Interviewer: What surface does this minibinder cover?

Designer: A helix, neighboring strands and loops of a BMC domain-containing protein from Lactobacillaceae. All structures and binding outcomes here are computed predictions, not measurements.

Interviewer: The target sequence is: MNALGLVEVVGFSTAVYVADSMVKTADITISRLERTKGAGWMTIYVNGDVGAVQAAVSDGQAVAEAAGKFVTAKVIARPTDELGKFITEKPAAKVASKMEPKTTKTESKSSKNNK

The starting binder is: SRRRAKRKFREFLRENDPDYGEYDDEEFDELVEVAADDANPEGIVDDLKARGVSFETFRRMSKLGVRNYRAQQ

Modelled complex:
Amino acid sequence: MNALGLVEVVGFSTAVYVADSMVKTADITISRLERTKGAGWMTIYVNGDVGAVQAAVSDGQAVAEAAGKFVTAKVIARPTDELGKFITEKPAAKVASKMEPKTTKTESKSSKNNK
Amino acid sequence: SRRRAKRKFREFLRENDPDYGEYDDEEFDELVEVAADDANPEGIVDDLKARGVSFETFRRMSKLGVRNYRAQQ
Repeated sequence: MNALGLVEVVGFSTAVYVADSMVKTADITISRLERTKGAGWMTIYVNGDVGAVQAAVSDGQAVAEAAGKFVTAKVIARPTDELGKFITEKPAAKVASKMEPKTTKTESKSSKNNK
Repeated sequence: SRRRAKRKFREFLRENDPDYGEYDDEEFDELVEVAADDANPEGIVDDLKARGVSFETFRRMSKLGVRNYRAQQ
């Protein structure tokens, strides 16, 4: 199980029907249900390969939107997402300001703003 | 009413899921409370049938129950 998807909707009956659509659309497992507000808001958690989870969550969002009950959705792929460069852009440091490398150079730098 | 909706919900699962005896825990009770907070709580079963929702999906979700994020305090 490599990825996690979540779809939050308003209403129990909508949640069941969204989950049903998701399991019919892609090879995912419903792994957890969570109550997020006292007005019947629920979050459905699904797990599976990242492509399957992406397809399921896209479908569940569309179904919930068509019913007017969609709240939010998210897919969390594997934690080591190198595309991201990591998440970080950080400033790492940088912002340094933030960071002046020790040497000079031009900037690639950046320097500021990019200055 | 809210109490009648909860009774209908439990009765439907009791009569239709052979695993009903495995449910009865706090997480299922919370799921029933969420169902009772629905906009039309007495009509949930009929609405799901009308939409073609598979009973397997419904019973699987009912067996999972709902985790209340505060229940873990």

Each binder variant is compared with the best so far, the reference. What does L48K do?

Designer: L48, in the binder's third helix, rests against target S13 and V16. The variant ranks far lower and has no reliable pose, probably because burying a charge there is costly.

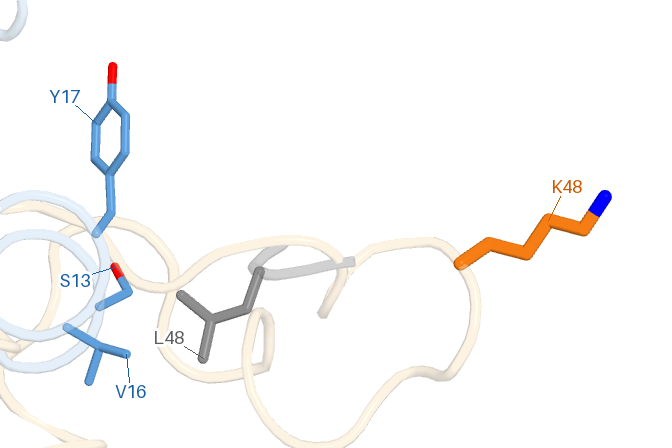
L48K beside target S13, V16 and Y17, with the old side chain gray, the new orange and target residues blue. In every panel, a dashed line is a polar contact in that particular model; the description keeps to bonds found in a majority of the models.

Interviewer: And Y69D?

Designer: Y69, in the fourth helix, grazes target E34 and R35. The calculation disfavors the substitution. Aspartate forms a salt bridge with R35, but the binder shifts and loses some packing against target F12, L33 and M42, which may outweigh it.

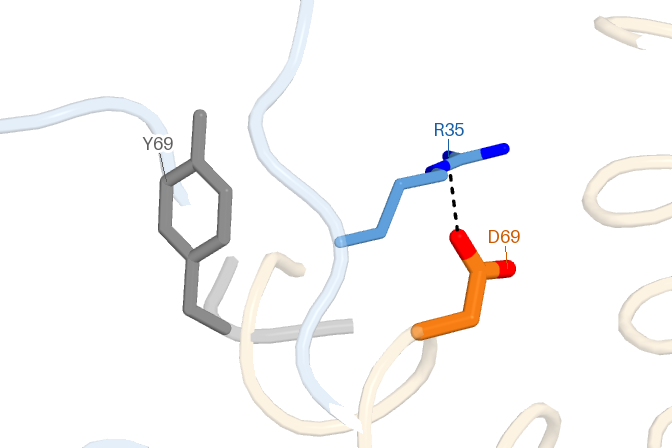
Y69D beside target R35.

Interviewer: What about L48F/L64W?

Designer: L48 meets target S13 and V16, while L64 lies against target strand residues I30, S31 and L33. The pair is computed to be strongly unfavorable, leaving no dependable pose. Either larger ring could crowd the interface.

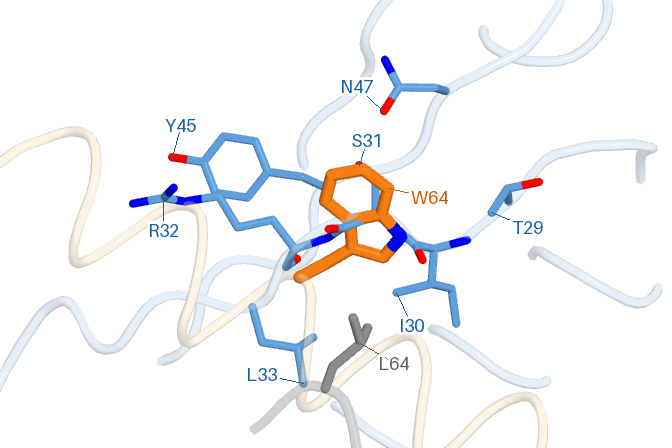
L64W near target I30, S31, R32 and L33.

Interviewer: How does E33K/V34F fare?

Designer: In the second helix, E33 skims target R35, and V34 contacts target F12, R35 and M42. This variant ranks higher and becomes the reference. The pose shifts, with phenylalanine also reaching target L33 and lysine still hardly meeting R35. This comparison alone cannot credit either substitution.

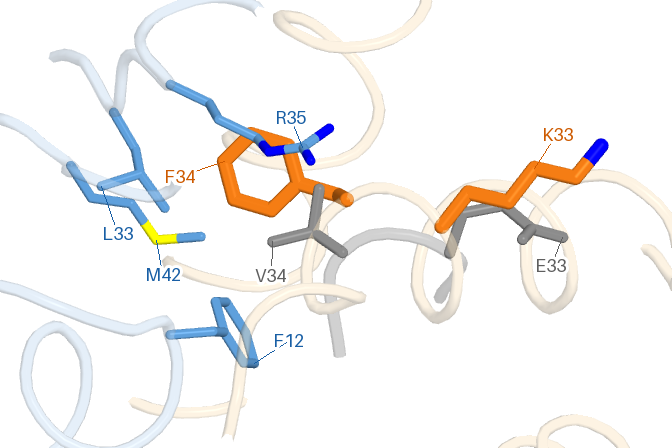
E33K/V34F with target F12, L33, R35 and M42.

Interviewer: What happens with D38H?

Designer: D38, in a binder loop, touches target G11 and F12 and hydrogen-bonds to the backbone of F12 and S13. Histidine is heavily disfavored. It only brushes S13 in a shifted pose, suggesting that those hydrogen bonds anchor the loop.

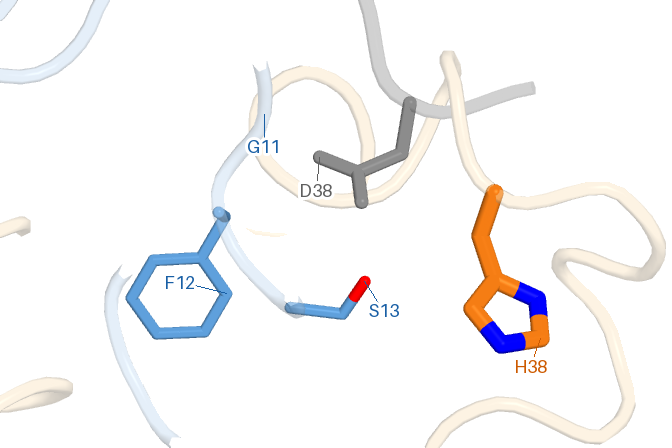
D38H beside target G11, F12 and S13.

Interviewer: And N68R?

Designer: N68, in the fourth helix, contacts target L33 and E34 and hydrogen-bonds to the R35 backbone. The variant ranks lower. Arginine pairs with E34, but loses the backbone bond and approaches the target's positive R32, apparently a poor trade.

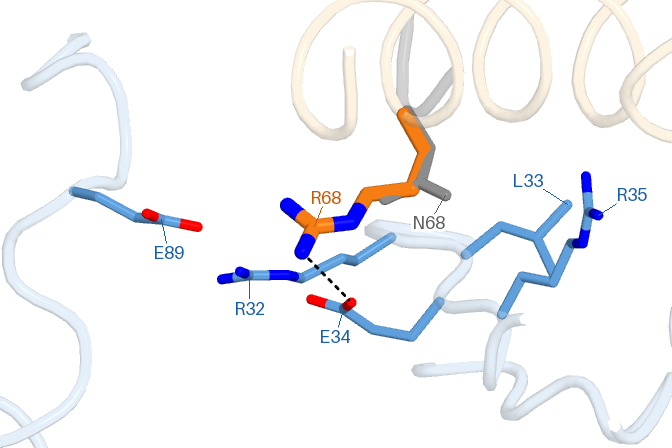
N68R near target R32, L33, E34 and R35.

Interviewer: What does I44L do?

Designer: The binder's I44, in the third helix, sits against target F12 and S13. Leucine is computed to be unfavorable. It keeps both partners, so the contacts do not explain the result.

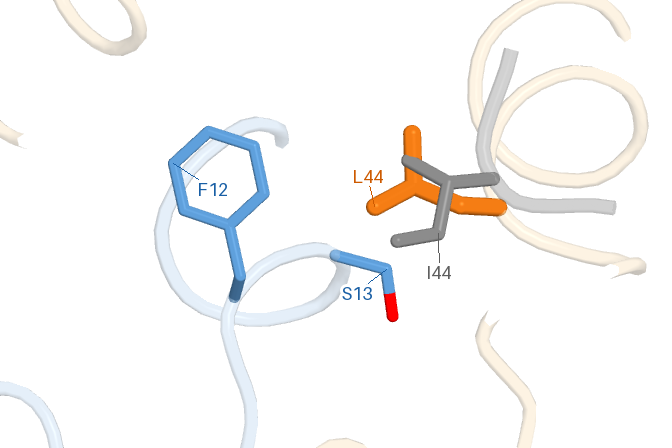
I44L beside target F12 and S13.

Interviewer: How about L48M/F55L?

Designer: In this reference, L48 touches target S13, V16 and Y17, while F55 has no lasting target contact. The pair ranks lower. Methionine retains only V16, L55 stays clear, and binder R51 loses its hydrogen bond to Y17. Poorer packing at 48 is plausible, though F55L could also matter.

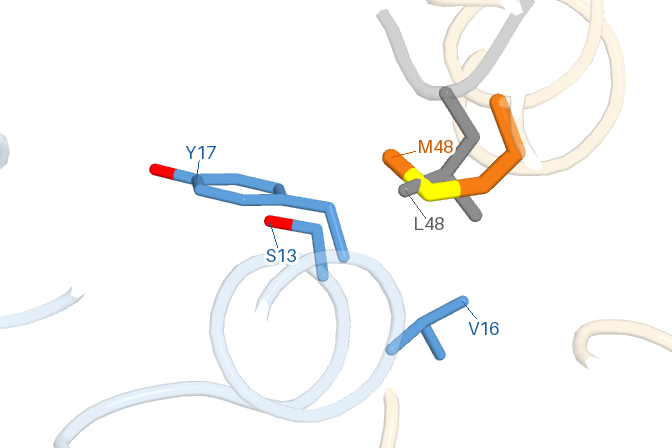
L48M beside target S13, V16 and Y17.

Interviewer: And F58L/M61I?

Designer: In the fourth helix, F58 lightly meets target F12 and V16, while M61 nestles among target A15, V16, A19, I30 and L33. The calculation disfavors this variant. L58 settles against V16, and I61 exchanges A15 for F12. Branched isoleucine might fit less comfortably than flexible methionine, but neither substitution is isolated.

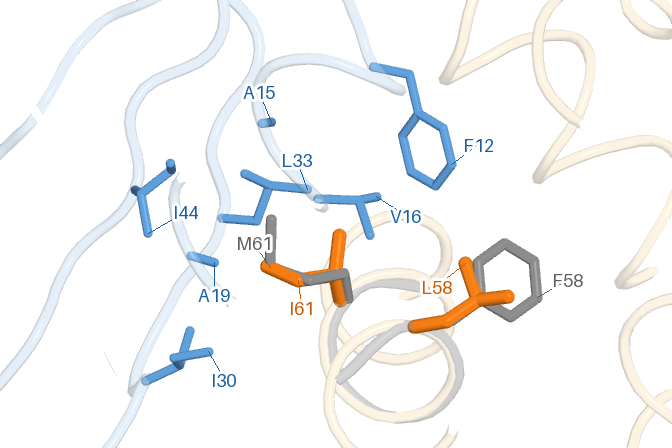
F58L/M61I with target F12, A15, V16, A19, I30 and L33.

Interviewer: What comes of E56A?

Designer: E56, in the same helix, makes no steady contact with the target. The ranking is essentially unchanged, so the reference stays. Alanine makes none either, which probably explains it.

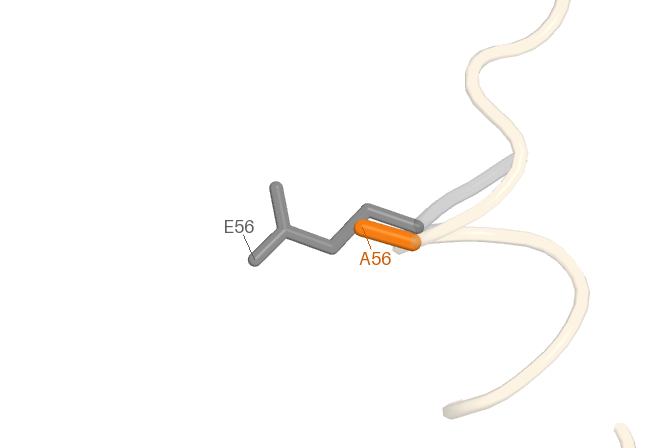
E56A, with no target residue close enough to draw.

Interviewer: And L48R?

Designer: This replaces the leucine against target S13, V16 and Y17. It ranks far lower, and no trustworthy pose emerges. As with lysine, a long, charged side chain seems ill suited to this largely nonpolar patch.

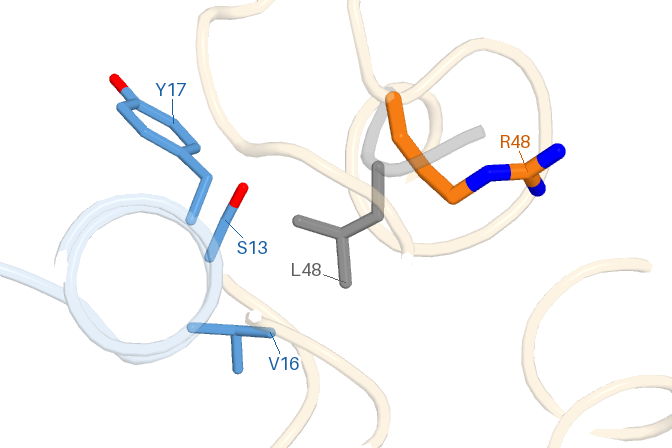
L48R beside target S13, V16 and Y17.

Interviewer: How does D38L fare?

Designer: It removes the aspartate bonded to the backbone of target F12 and S13, and is computed to be very unfavorable. Leucine touches F12, but its side chain cannot hydrogen-bond. Together with histidine, it points to a need for a compact polar acceptor.

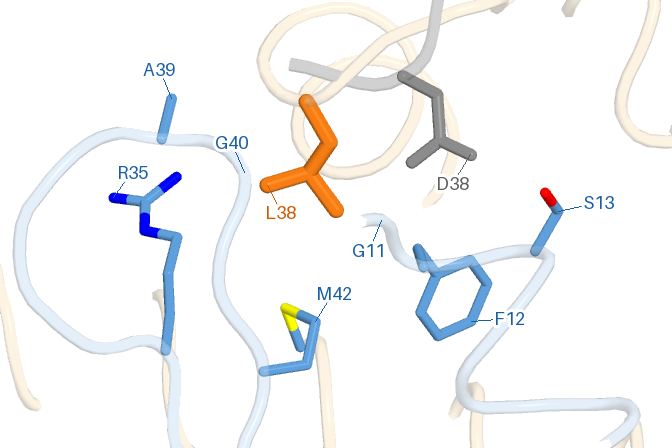
D38L near target G11, F12 and S13.

Interviewer: What about F34V?

Designer: F34 lies against target F12, L33, R35 and M42. Restoring valine is favored, and this becomes the reference. The binder shifts and valine touches only F12, so more contact is not necessarily better. Only E33K now differs from the start, which credits it with the earlier gain, though its faint contact with R35 offers no explanation.

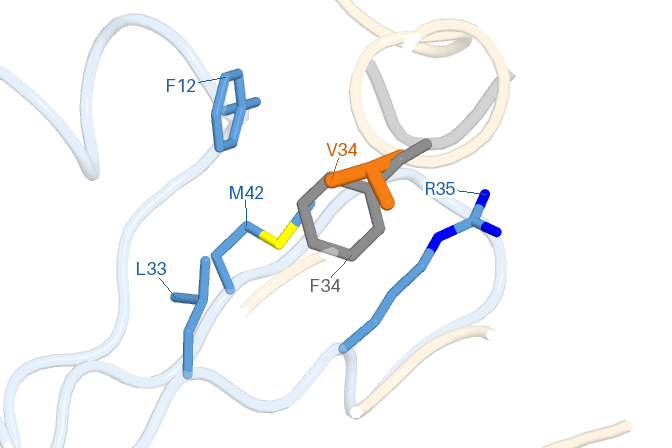
F34V with target F12, L33, R35 and M42.

Interviewer: And D37Y/T57S?

Designer: Loop residue D37 forms a salt bridge with target R35 and contacts A39 and G40. T57 touches target A19 and hydrogen-bonds to D20. The variant ranks about level and is not carried forward. Tyrosine trades the salt bridge for packing and a backbone hydrogen bond at target G38, while serine keeps the D20 bond. Gains and losses may cancel.

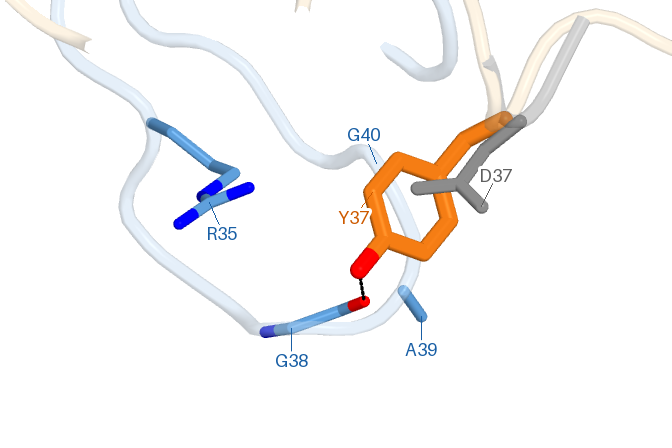
D37Y near target R35, G38, A39 and G40.

Interviewer: What does L13F do?

Designer: L13, in the binder's first helix, has no persistent target contact. Phenylalanine ranks higher and joins the reference. It has no such contact either, but the pose shifts, so an indirect effect through the binder's own packing is possible.

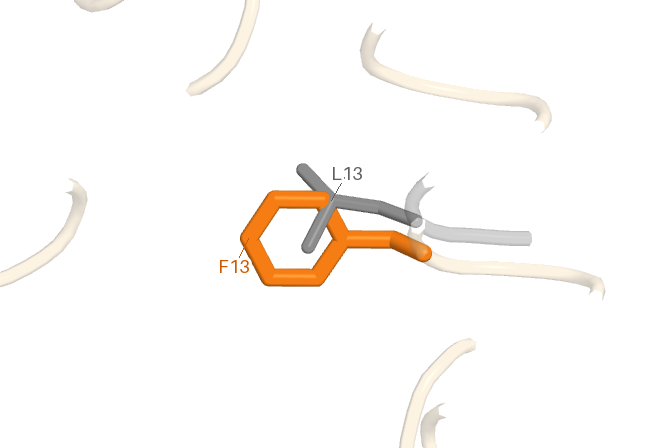
L13F, with no target residue close enough to draw.

Interviewer: And L31H?

Designer: L31, in the second helix, leans on target F12. The substitution is disfavored. Histidine loses steady contact with the target, probably because its more polar ring suits that hydrophobic spot less well.

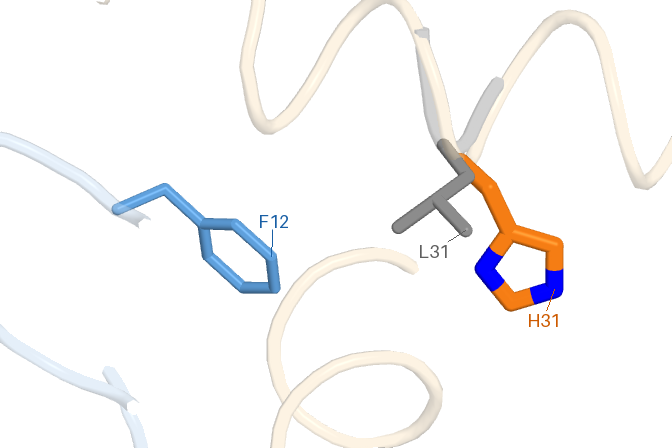
L31H beside target F12.

Interviewer: Which design is best overall?

Designer: L13F/E33K, which ranks far higher than the start and has a confidently predicted interface. Its sequence is: SRRRAKRKFREFFRENDPDYGEYDDEEFDELVKVAADDANPEGIVDDLKARGVSFETFRRMSKLGVRNYRAQQ

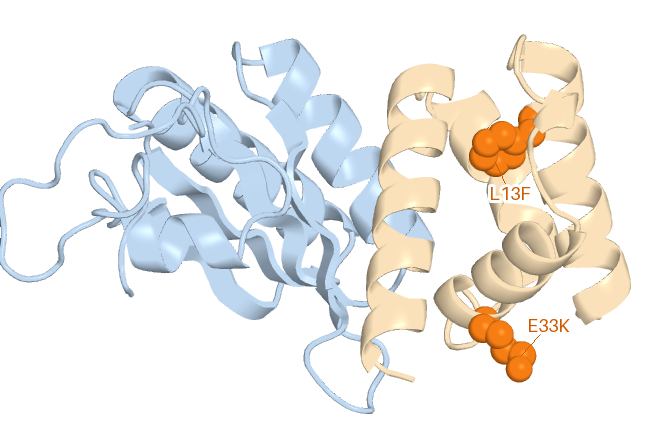
The final complex, with the target pale blue, the binder pale orange and the L13F/E33K side chains as orange spheres.

Interviewer: So what does this target want from a binder?

Designer: The predictions favor nonpolar packing held in place by hydrogen bonds. On the binder, that means leucine at 48 against target V16 and Y17, leucine at 31 and valine at 34 around target F12, and isoleucine at 44. Binder F58 and M61 are preferred as a pair, with methionine spanning the target's helix and strand. Aspartate at 38 and asparagine at 68 supply bonds to the target backbone. Phenylalanine at 13 and lysine at 33 help for reasons the contacts leave open.

Above all, the predictions argue against positive charge at 48 or losing the hydrogen bonds at 38, and against enlarging 48 and 64 together. New salt bridges at 68 or 69 do not appear to repay the contacts they displace.